# Interface replacements in an antibody Fv against a DUF3006 protein

The starting design was an antibody Fv modelled against a helix near the C terminus of a DUF3006 domain-containing protein from Eubacteriales.

Target sequence: MTYIIDRFEGSFAVCEQENGSFITIPRFHLPKEAKEGDCIQYIDNTYTINEDETNARSIRIQEKLNSLWED

Starting design: VH: QVQLVQSGAEVKKPGASVKVSCKASGYIPSDQLTHWVRQAPGQGLEWMGRILFDEGKKKYAPRLQDRVTMTRDTSTSTVYMELSSLRSEDTAVYYCARVHHLKFGIAYWGQGTTVTVSS VL: DVVMTQSPLSLPVTLGQPASISCKSSQSLDDSNGFQPLNWFQQRPGQSPRRLIYEVSNRASGVPDRFSGSGSGTDFTLKISRVEAEDVGVYYCMQDGPGSDTFGQGTRLEIK

All structures and binding changes described here were computed, not measured. Binder residues are marked HC (heavy chain) or LC (light chain) and numbered sequentially along each chain; unmarked residues belong to the target.

HC Leu33, HC Arg50, HC Leu52, HC Lys57 and HC Lys59 gathered around Trp69, with HC Arg50 also touching Leu68 and hydrogen bonding to its backbone. In CDR-H3, HC Phe104 lay against Lys64, Leu65 and Leu68, HC Leu102 met Ile4, and HC Lys103 formed a salt bridge with Glu16. LC Asp31 paired with Lys64, while LC Phe35 rested on Arg60 and Lys64. Each variant was built from and compared with the baseline, the best design up to that point.

## The helix face and its neighbouring strands

According to the model, HC Leu52Ile + LC Phe35Leu likely diminished binding. The original side chains had covered Trp69 and the Arg60/Lys64 pair, respectively. Both replacements kept hydrophobic character while changing shape, but the variant could not be placed reliably, so the cause remained open.

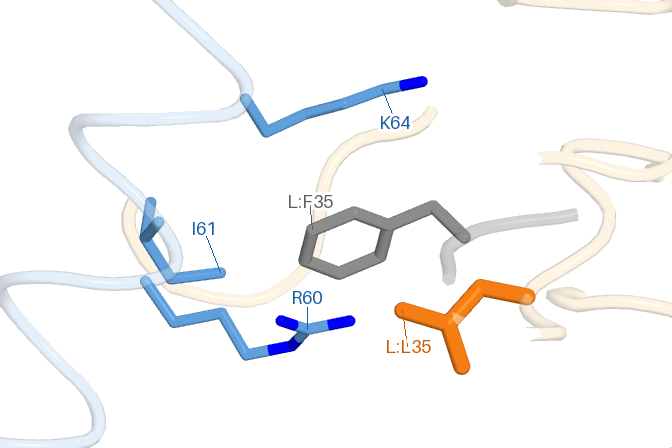
LC Phe35Leu is overlaid on the baseline complex near Arg60, Ile61 and Lys64, with the old side chain gray, the new one orange and target residues blue. The close-ups each come from a single predicted structure, whose polar contacts are dashed; the discussion ignores those that don't recur across predictions.

Compared with the baseline, the binder carrying HC His101Leu + LC Phe35Ser showed a predicted loss of affinity. HC His101 had only grazed Ile61, whereas LC Phe35 had offered Arg60 and Lys64 a broad surface that serine lacks. Losing that ring was a plausible cause, although no dependable structure emerged to support it.

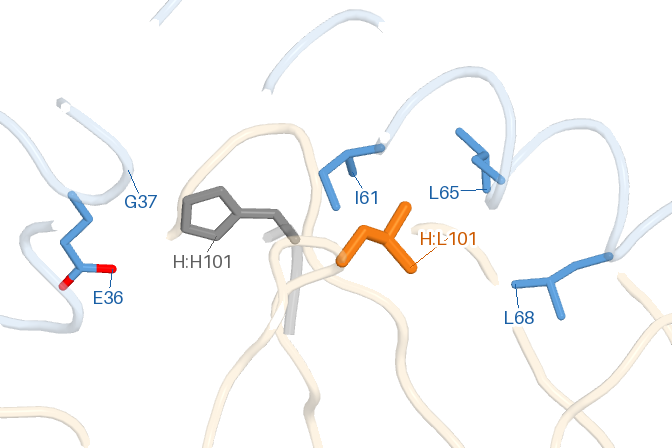
HC His101Leu is shown with Glu36, Gly37, Ile61, Leu65 and Leu68.

With HC Arg50Tyr + HC His101Asn, the complex was predicted to form about as readily. The binder shifted, and HC Tyr50 left Leu68 and Trp69 to touch Lys64 and hydrogen bond with Ser67. HC Asn101 reached Ile4 and bonded to Glu16 and, through its backbone, Arg57. New contacts at Glu18 may have helped offset packing lost at Leu65, Leu68 and Trp69.

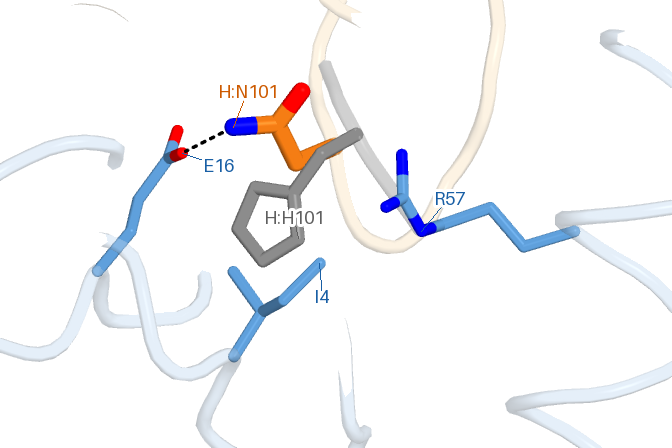
HC His101Asn is shown near Ile4, Glu16 and Arg57, with the old binder overlaid on the new placement.

The HC Lys103Asp form was expected to grip the target about as tightly. Reversing the charge removed the salt bridge with Glu16, and the residue instead made a backbone hydrogen bond to Lys64. LC Tyr54 picked up Glu16 and LC Ser61 met Phe22, suggesting that other contacts could stand in for the bridge.

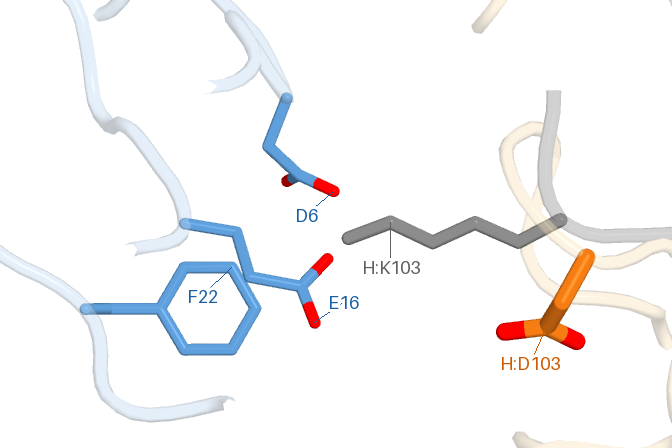
HC Lys103Asp is shown with Asp6, Glu16 and Phe22.

The model indicated that HC Leu52Phe + HC Phe104Glu likely weakened binding. The pair added bulk beside Trp69 and put a carboxylate where a ring had met Lys64, Leu65 and Leu68. Burying charge against leucines is generally costly, but the variant's geometry was too uncertain to blame either replacement.

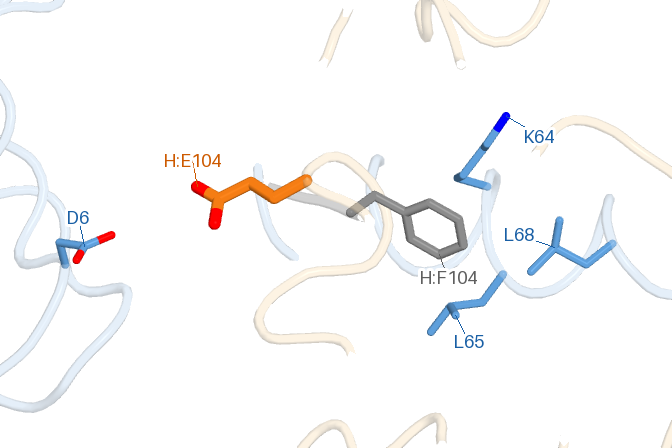
HC Phe104Glu is overlaid on the baseline complex near Asp6, Lys64, Leu65 and Leu68.

## The light-chain rim and adjacent loops

Relative to the baseline, LC Asn33Tyr brought essentially no change in computed affinity. The asparagine had skimmed the helix, while the larger tyrosine settled against Glu63, Lys64 and Ser67. Extra contact with these polar residues apparently offered little.

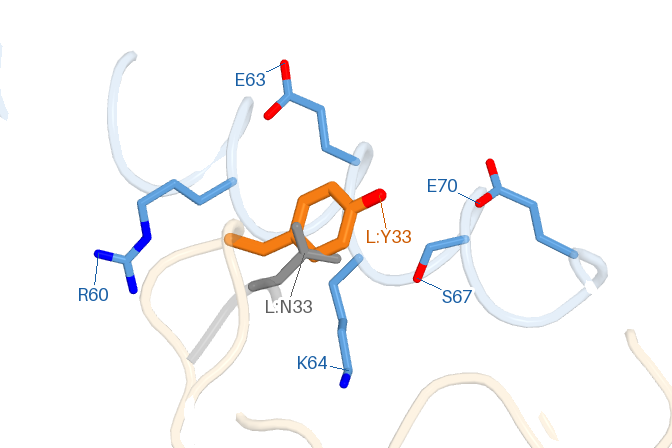
LC Asn33Tyr is shown with Arg60, Glu63, Lys64, Ser67 and Glu70.

After HC Lys103Asp + LC Pro37Gly, the modelled complex formed about as readily. HC Asp103 traded the Glu16 bridge for a backbone hydrogen bond to Arg60, and LC Gly37 lost the proline's faint touch on Lys64. As the binder shifted, LC Phe35 left Lys64 and HC Lys59 gained a salt bridge with Asp71, perhaps balancing the losses.

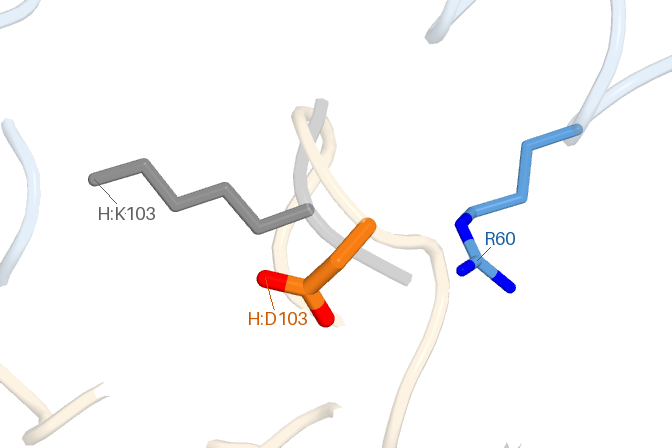
HC Lys103Asp is shown beside Arg60, with the old binder overlaid on the new placement.

The LC Gly99His form was predicted to hold the target about as tightly. Marginal contact with Leu68 gave way to marginal contact with Asp71, so the added ring seemed to find little to engage.

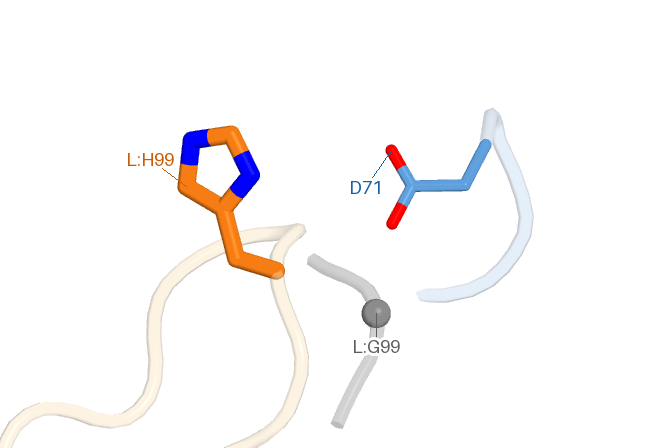
LC Gly99His is shown with Asp71.

By the model's account, HC Arg50Tyr + LC Arg59Met likely had little effect on binding. The first replaced the arginine at Leu68 and Trp69 with another large hydrogen-bonding side chain; the second altered a residue with no lasting target contact. The new contacts could not be established, and the starting design remained the baseline.

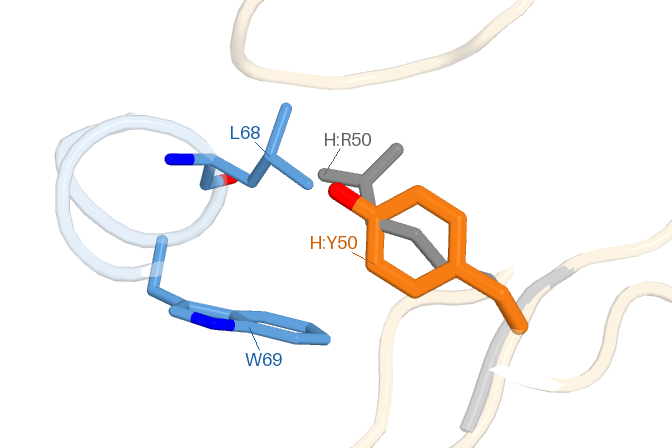
HC Arg50Tyr is overlaid on the baseline complex beside Leu68 and Trp69.

## The Ile61/Leu65 patch and the Arg60/Lys64 edge

Against the baseline, the binder carrying HC Asp31Ile + HC Leu102Val showed a predicted gain in affinity. HC Ile31 packed against Leu65, which the aspartate had scarcely reached, while HC Val102 met Gly37 in place of Ile4. Elsewhere, HC Lys59 bridged to Asp71, HC His101 met Glu36 and LC Ser61 met Phe22. A nonpolar partner for Leu65 made chemical sense, though its contribution was not isolated. Both replacements were carried forward.

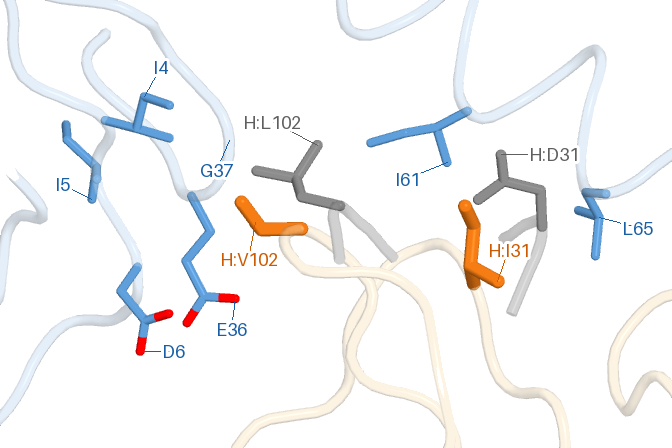
HC Asp31Ile + HC Leu102Val is shown with Ile4, Glu36, Gly37, Ile61 and Leu65.

Upon HC Val102Leu + HC Phe104Leu, the complex was predicted to form far more readily. The restored HC Leu102 kept Gly37 and added Ile61. HC Leu104 retained Lys64 and Leu65 but exchanged Leu68 for Ile61. Together the leucines may have fitted this aliphatic patch more closely, outweighing a lost salt bridge between LC Glu55 and Arg60. This variant became the baseline.

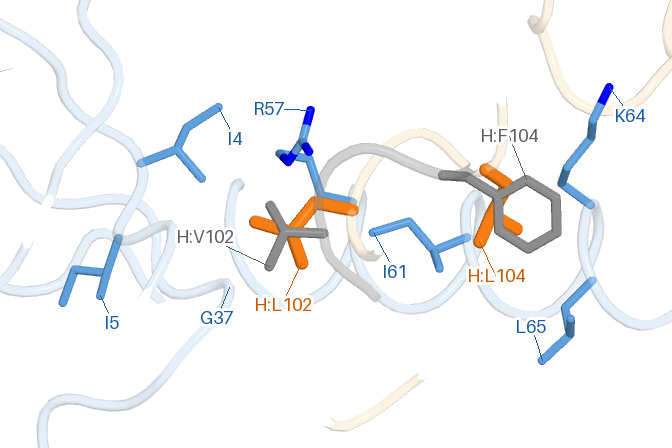
HC Val102Leu + HC Phe104Leu is shown with Gly37, Ile61, Lys64 and Leu65.

The LC Phe35Leu form was expected to grip the target far less tightly. Leucine kept Arg60 but lost Lys64, and the binder shifted, breaking backbone hydrogen bonds from HC Ser30 to Glu36 and from LC Gly34 to Arg60. This single replacement suggested that the flat ring steadied the interface by spanning the long side chains of both basic residues.

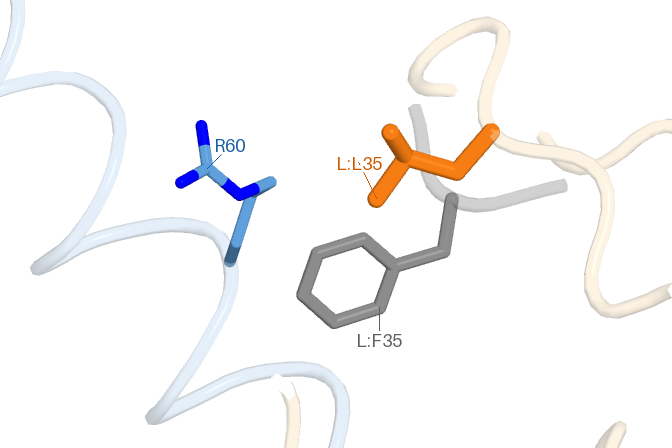
LC Phe35Leu is shown beside Arg60, with the old binder overlaid on the new placement.

According to the model, HC Leu104Phe + LC Phe35Gln likely diminished binding greatly. HC Phe104 touched the same residues as the leucine had, but LC Gln35 held neither Arg60 nor Lys64, and the LC Gly34 bond to Arg60 disappeared. This fitted a need for the light-chain ring, although the heavy-chain replacement may also have contributed.

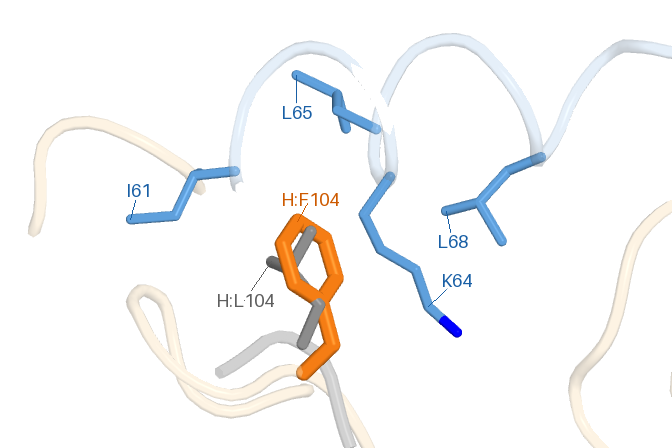
HC Leu104Phe is shown with Ile61, Lys64, Leu65 and Leu68.

## The helix from Lys64 to Trp69

Compared with the baseline, the binder carrying HC Arg50Ile + HC Leu104Ile showed a loss of computed affinity. The shorter HC Ile50 gave up Trp69 and the hydrogen bond to Leu68, which it now only brushed. HC Ile104 moved from Lys64 and Leu65 toward Arg57 and Arg60, keeping Ile61. The binder's shift also cost CDR-H1 hydrogen bonds to Glu36, so the penalty may have been spread across the interface.

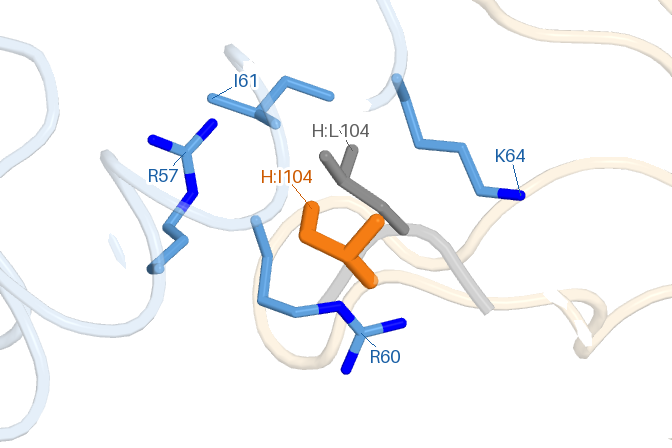
HC Leu104Ile is shown near Arg57, Arg60, Ile61 and Lys64, with the old binder overlaid on the new placement.

With HC Arg50Thr + LC Glu55Trp, the modelled complex formed far less readily. HC Thr50 still touched Leu68 but lost the hydrogen bond and Trp69. LC Trp55 leaned on Arg60 more fully than the glutamate had, and the binder docked differently. Either the shortened side chain or the added bulk could have displaced it.

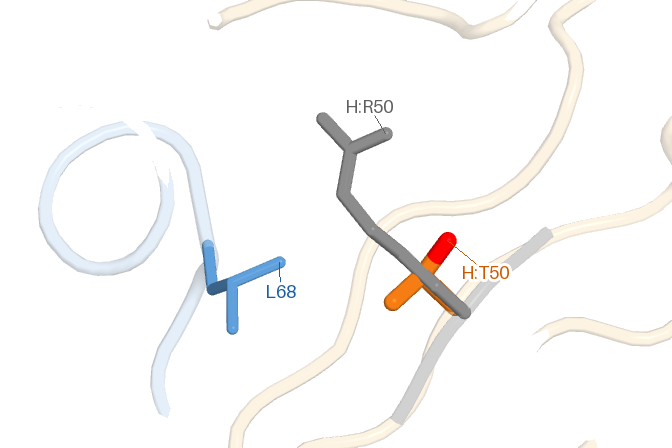
HC Arg50Thr is shown beside Leu68, with the old binder overlaid on the new placement.

The HC Gly105Thr form was predicted to grip the target more tightly. The glycine had made no lasting contact, and threonine only grazed Lys64, but HC Lys103 gained a backbone hydrogen bond to that residue. Threonine restricts the backbone more than glycine and may have held CDR-H3 in a useful shape. The replacement joined the baseline.

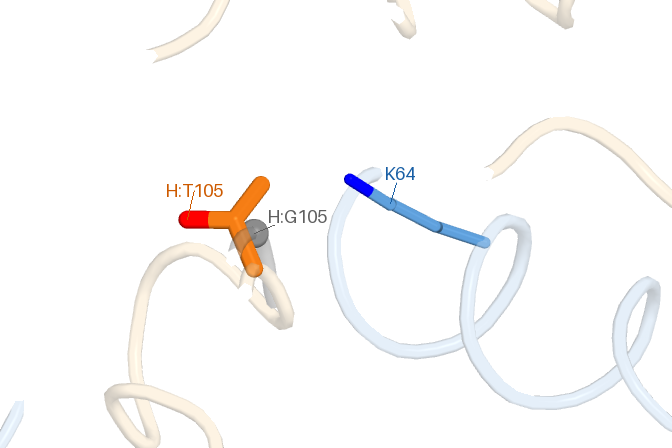
HC Gly105Thr is shown with Lys64.

The model indicated that HC Lys59Met + HC Leu104Phe likely reduced binding. Uncharged methionine lost the Asp71 salt bridge and the Trp69 packing, merely skimming Leu68 and Glu70. HC Phe104 exchanged Leu65 for Arg57 as the binder adopted a different placement. Both changes were plausible contributors.

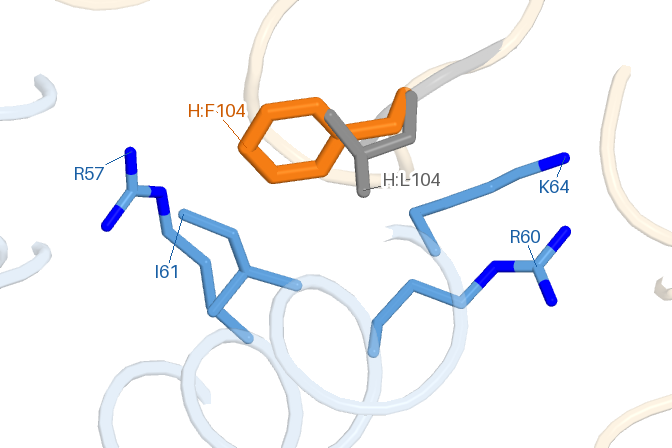
HC Leu104Phe is shown near Arg57, Arg60, Ile61 and Lys64, with the old binder overlaid on the new placement.

## The Asp6/Glu36 flank

Relative to the baseline, the binder carrying HC Pro29Tyr + HC His101Tyr showed a large predicted loss of affinity. Where proline had just reached Glu36, HC Tyr29 lay against Asp6 and Arg7 and hydrogen bonded to Asp6. HC Tyr101 kept Glu36 but lost the histidine's packing with Asp6 and its bond to that residue's backbone. HC Leu102 also left Gly37 and Ile61, suggesting that the larger rings crowded CDR-H3.

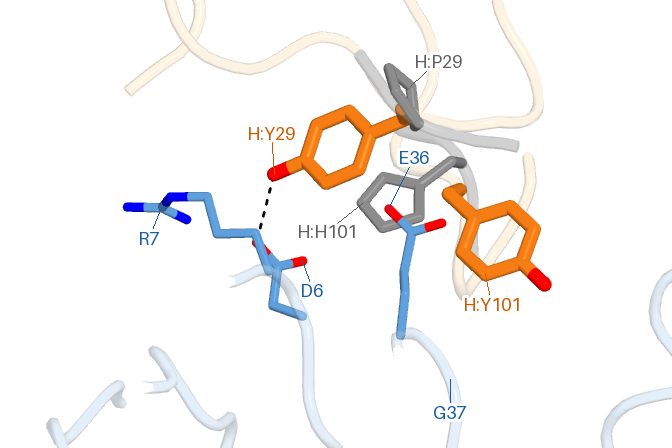
HC Pro29Tyr + HC His101Tyr is shown with Asp6, Arg7, Glu36 and Gly37.

## The whole interface

The best design differed from the start by HC Asp31Ile + HC Phe104Leu + HC Gly105Thr. Its predicted binding was far better, and its interface was modelled with confidence.

Final design: VH: QVQLVQSGAEVKKPGASVKVSCKASGYIPSIQLTHWVRQAPGQGLEWMGRILFDEGKKKYAPRLQDRVTMTRDTSTSTVYMELSSLRSEDTAVYYCARVHHLKLTIAYWGQGTTVTVSS VL: DVVMTQSPLSLPVTLGQPASISCKSSQSLDDSNGFQPLNWFQQRPGQSPRRLIYEVSNRASGVPDRFSGSGSGTDFTLKISRVEAEDVGVYYCMQDGPGSDTFGQGTRLEIK

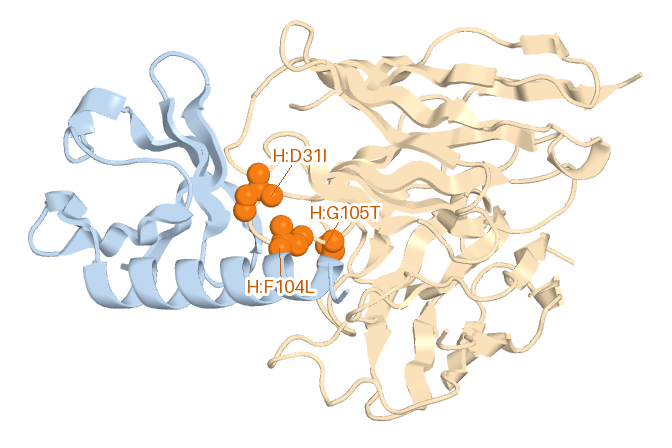
The final complex is shown with the target pale blue, the binder pale orange and side chains that differ from the start as orange spheres.

The predictions favored aliphatic side chains on the Ile61/Leu65 patch, supplied by HC Ile31, HC Leu102 and HC Leu104, although their separate contributions were unresolved. Single replacements supported threonine over glycine at HC 105, and an aromatic ring at LC 35 across Arg60 and Lys64. Near Leu68 and Trp69, the favored arrangement had a large hydrogen-bonding residue at HC 50 (arginine, with tyrosine tolerated in early pairs) and HC Lys59 reaching Asp71. On the acidic flank, HC Tyr27, HC Ser30, HC His100 and HC His101 provided hydrogen bonds to Glu36 or Asp6.

The predictions argued against removing the LC Phe35 ring. On the weaker evidence of paired replacements, they also disfavored short side chains at HC 50, reshaping HC Leu52, neutralizing HC Lys59, charged, aromatic or beta-branched residues at HC 104, and tyrosines together at HC 29 and HC 101. Reversing the charge at HC 103 or adding bulk at LC 33 or LC 99 made little computed difference.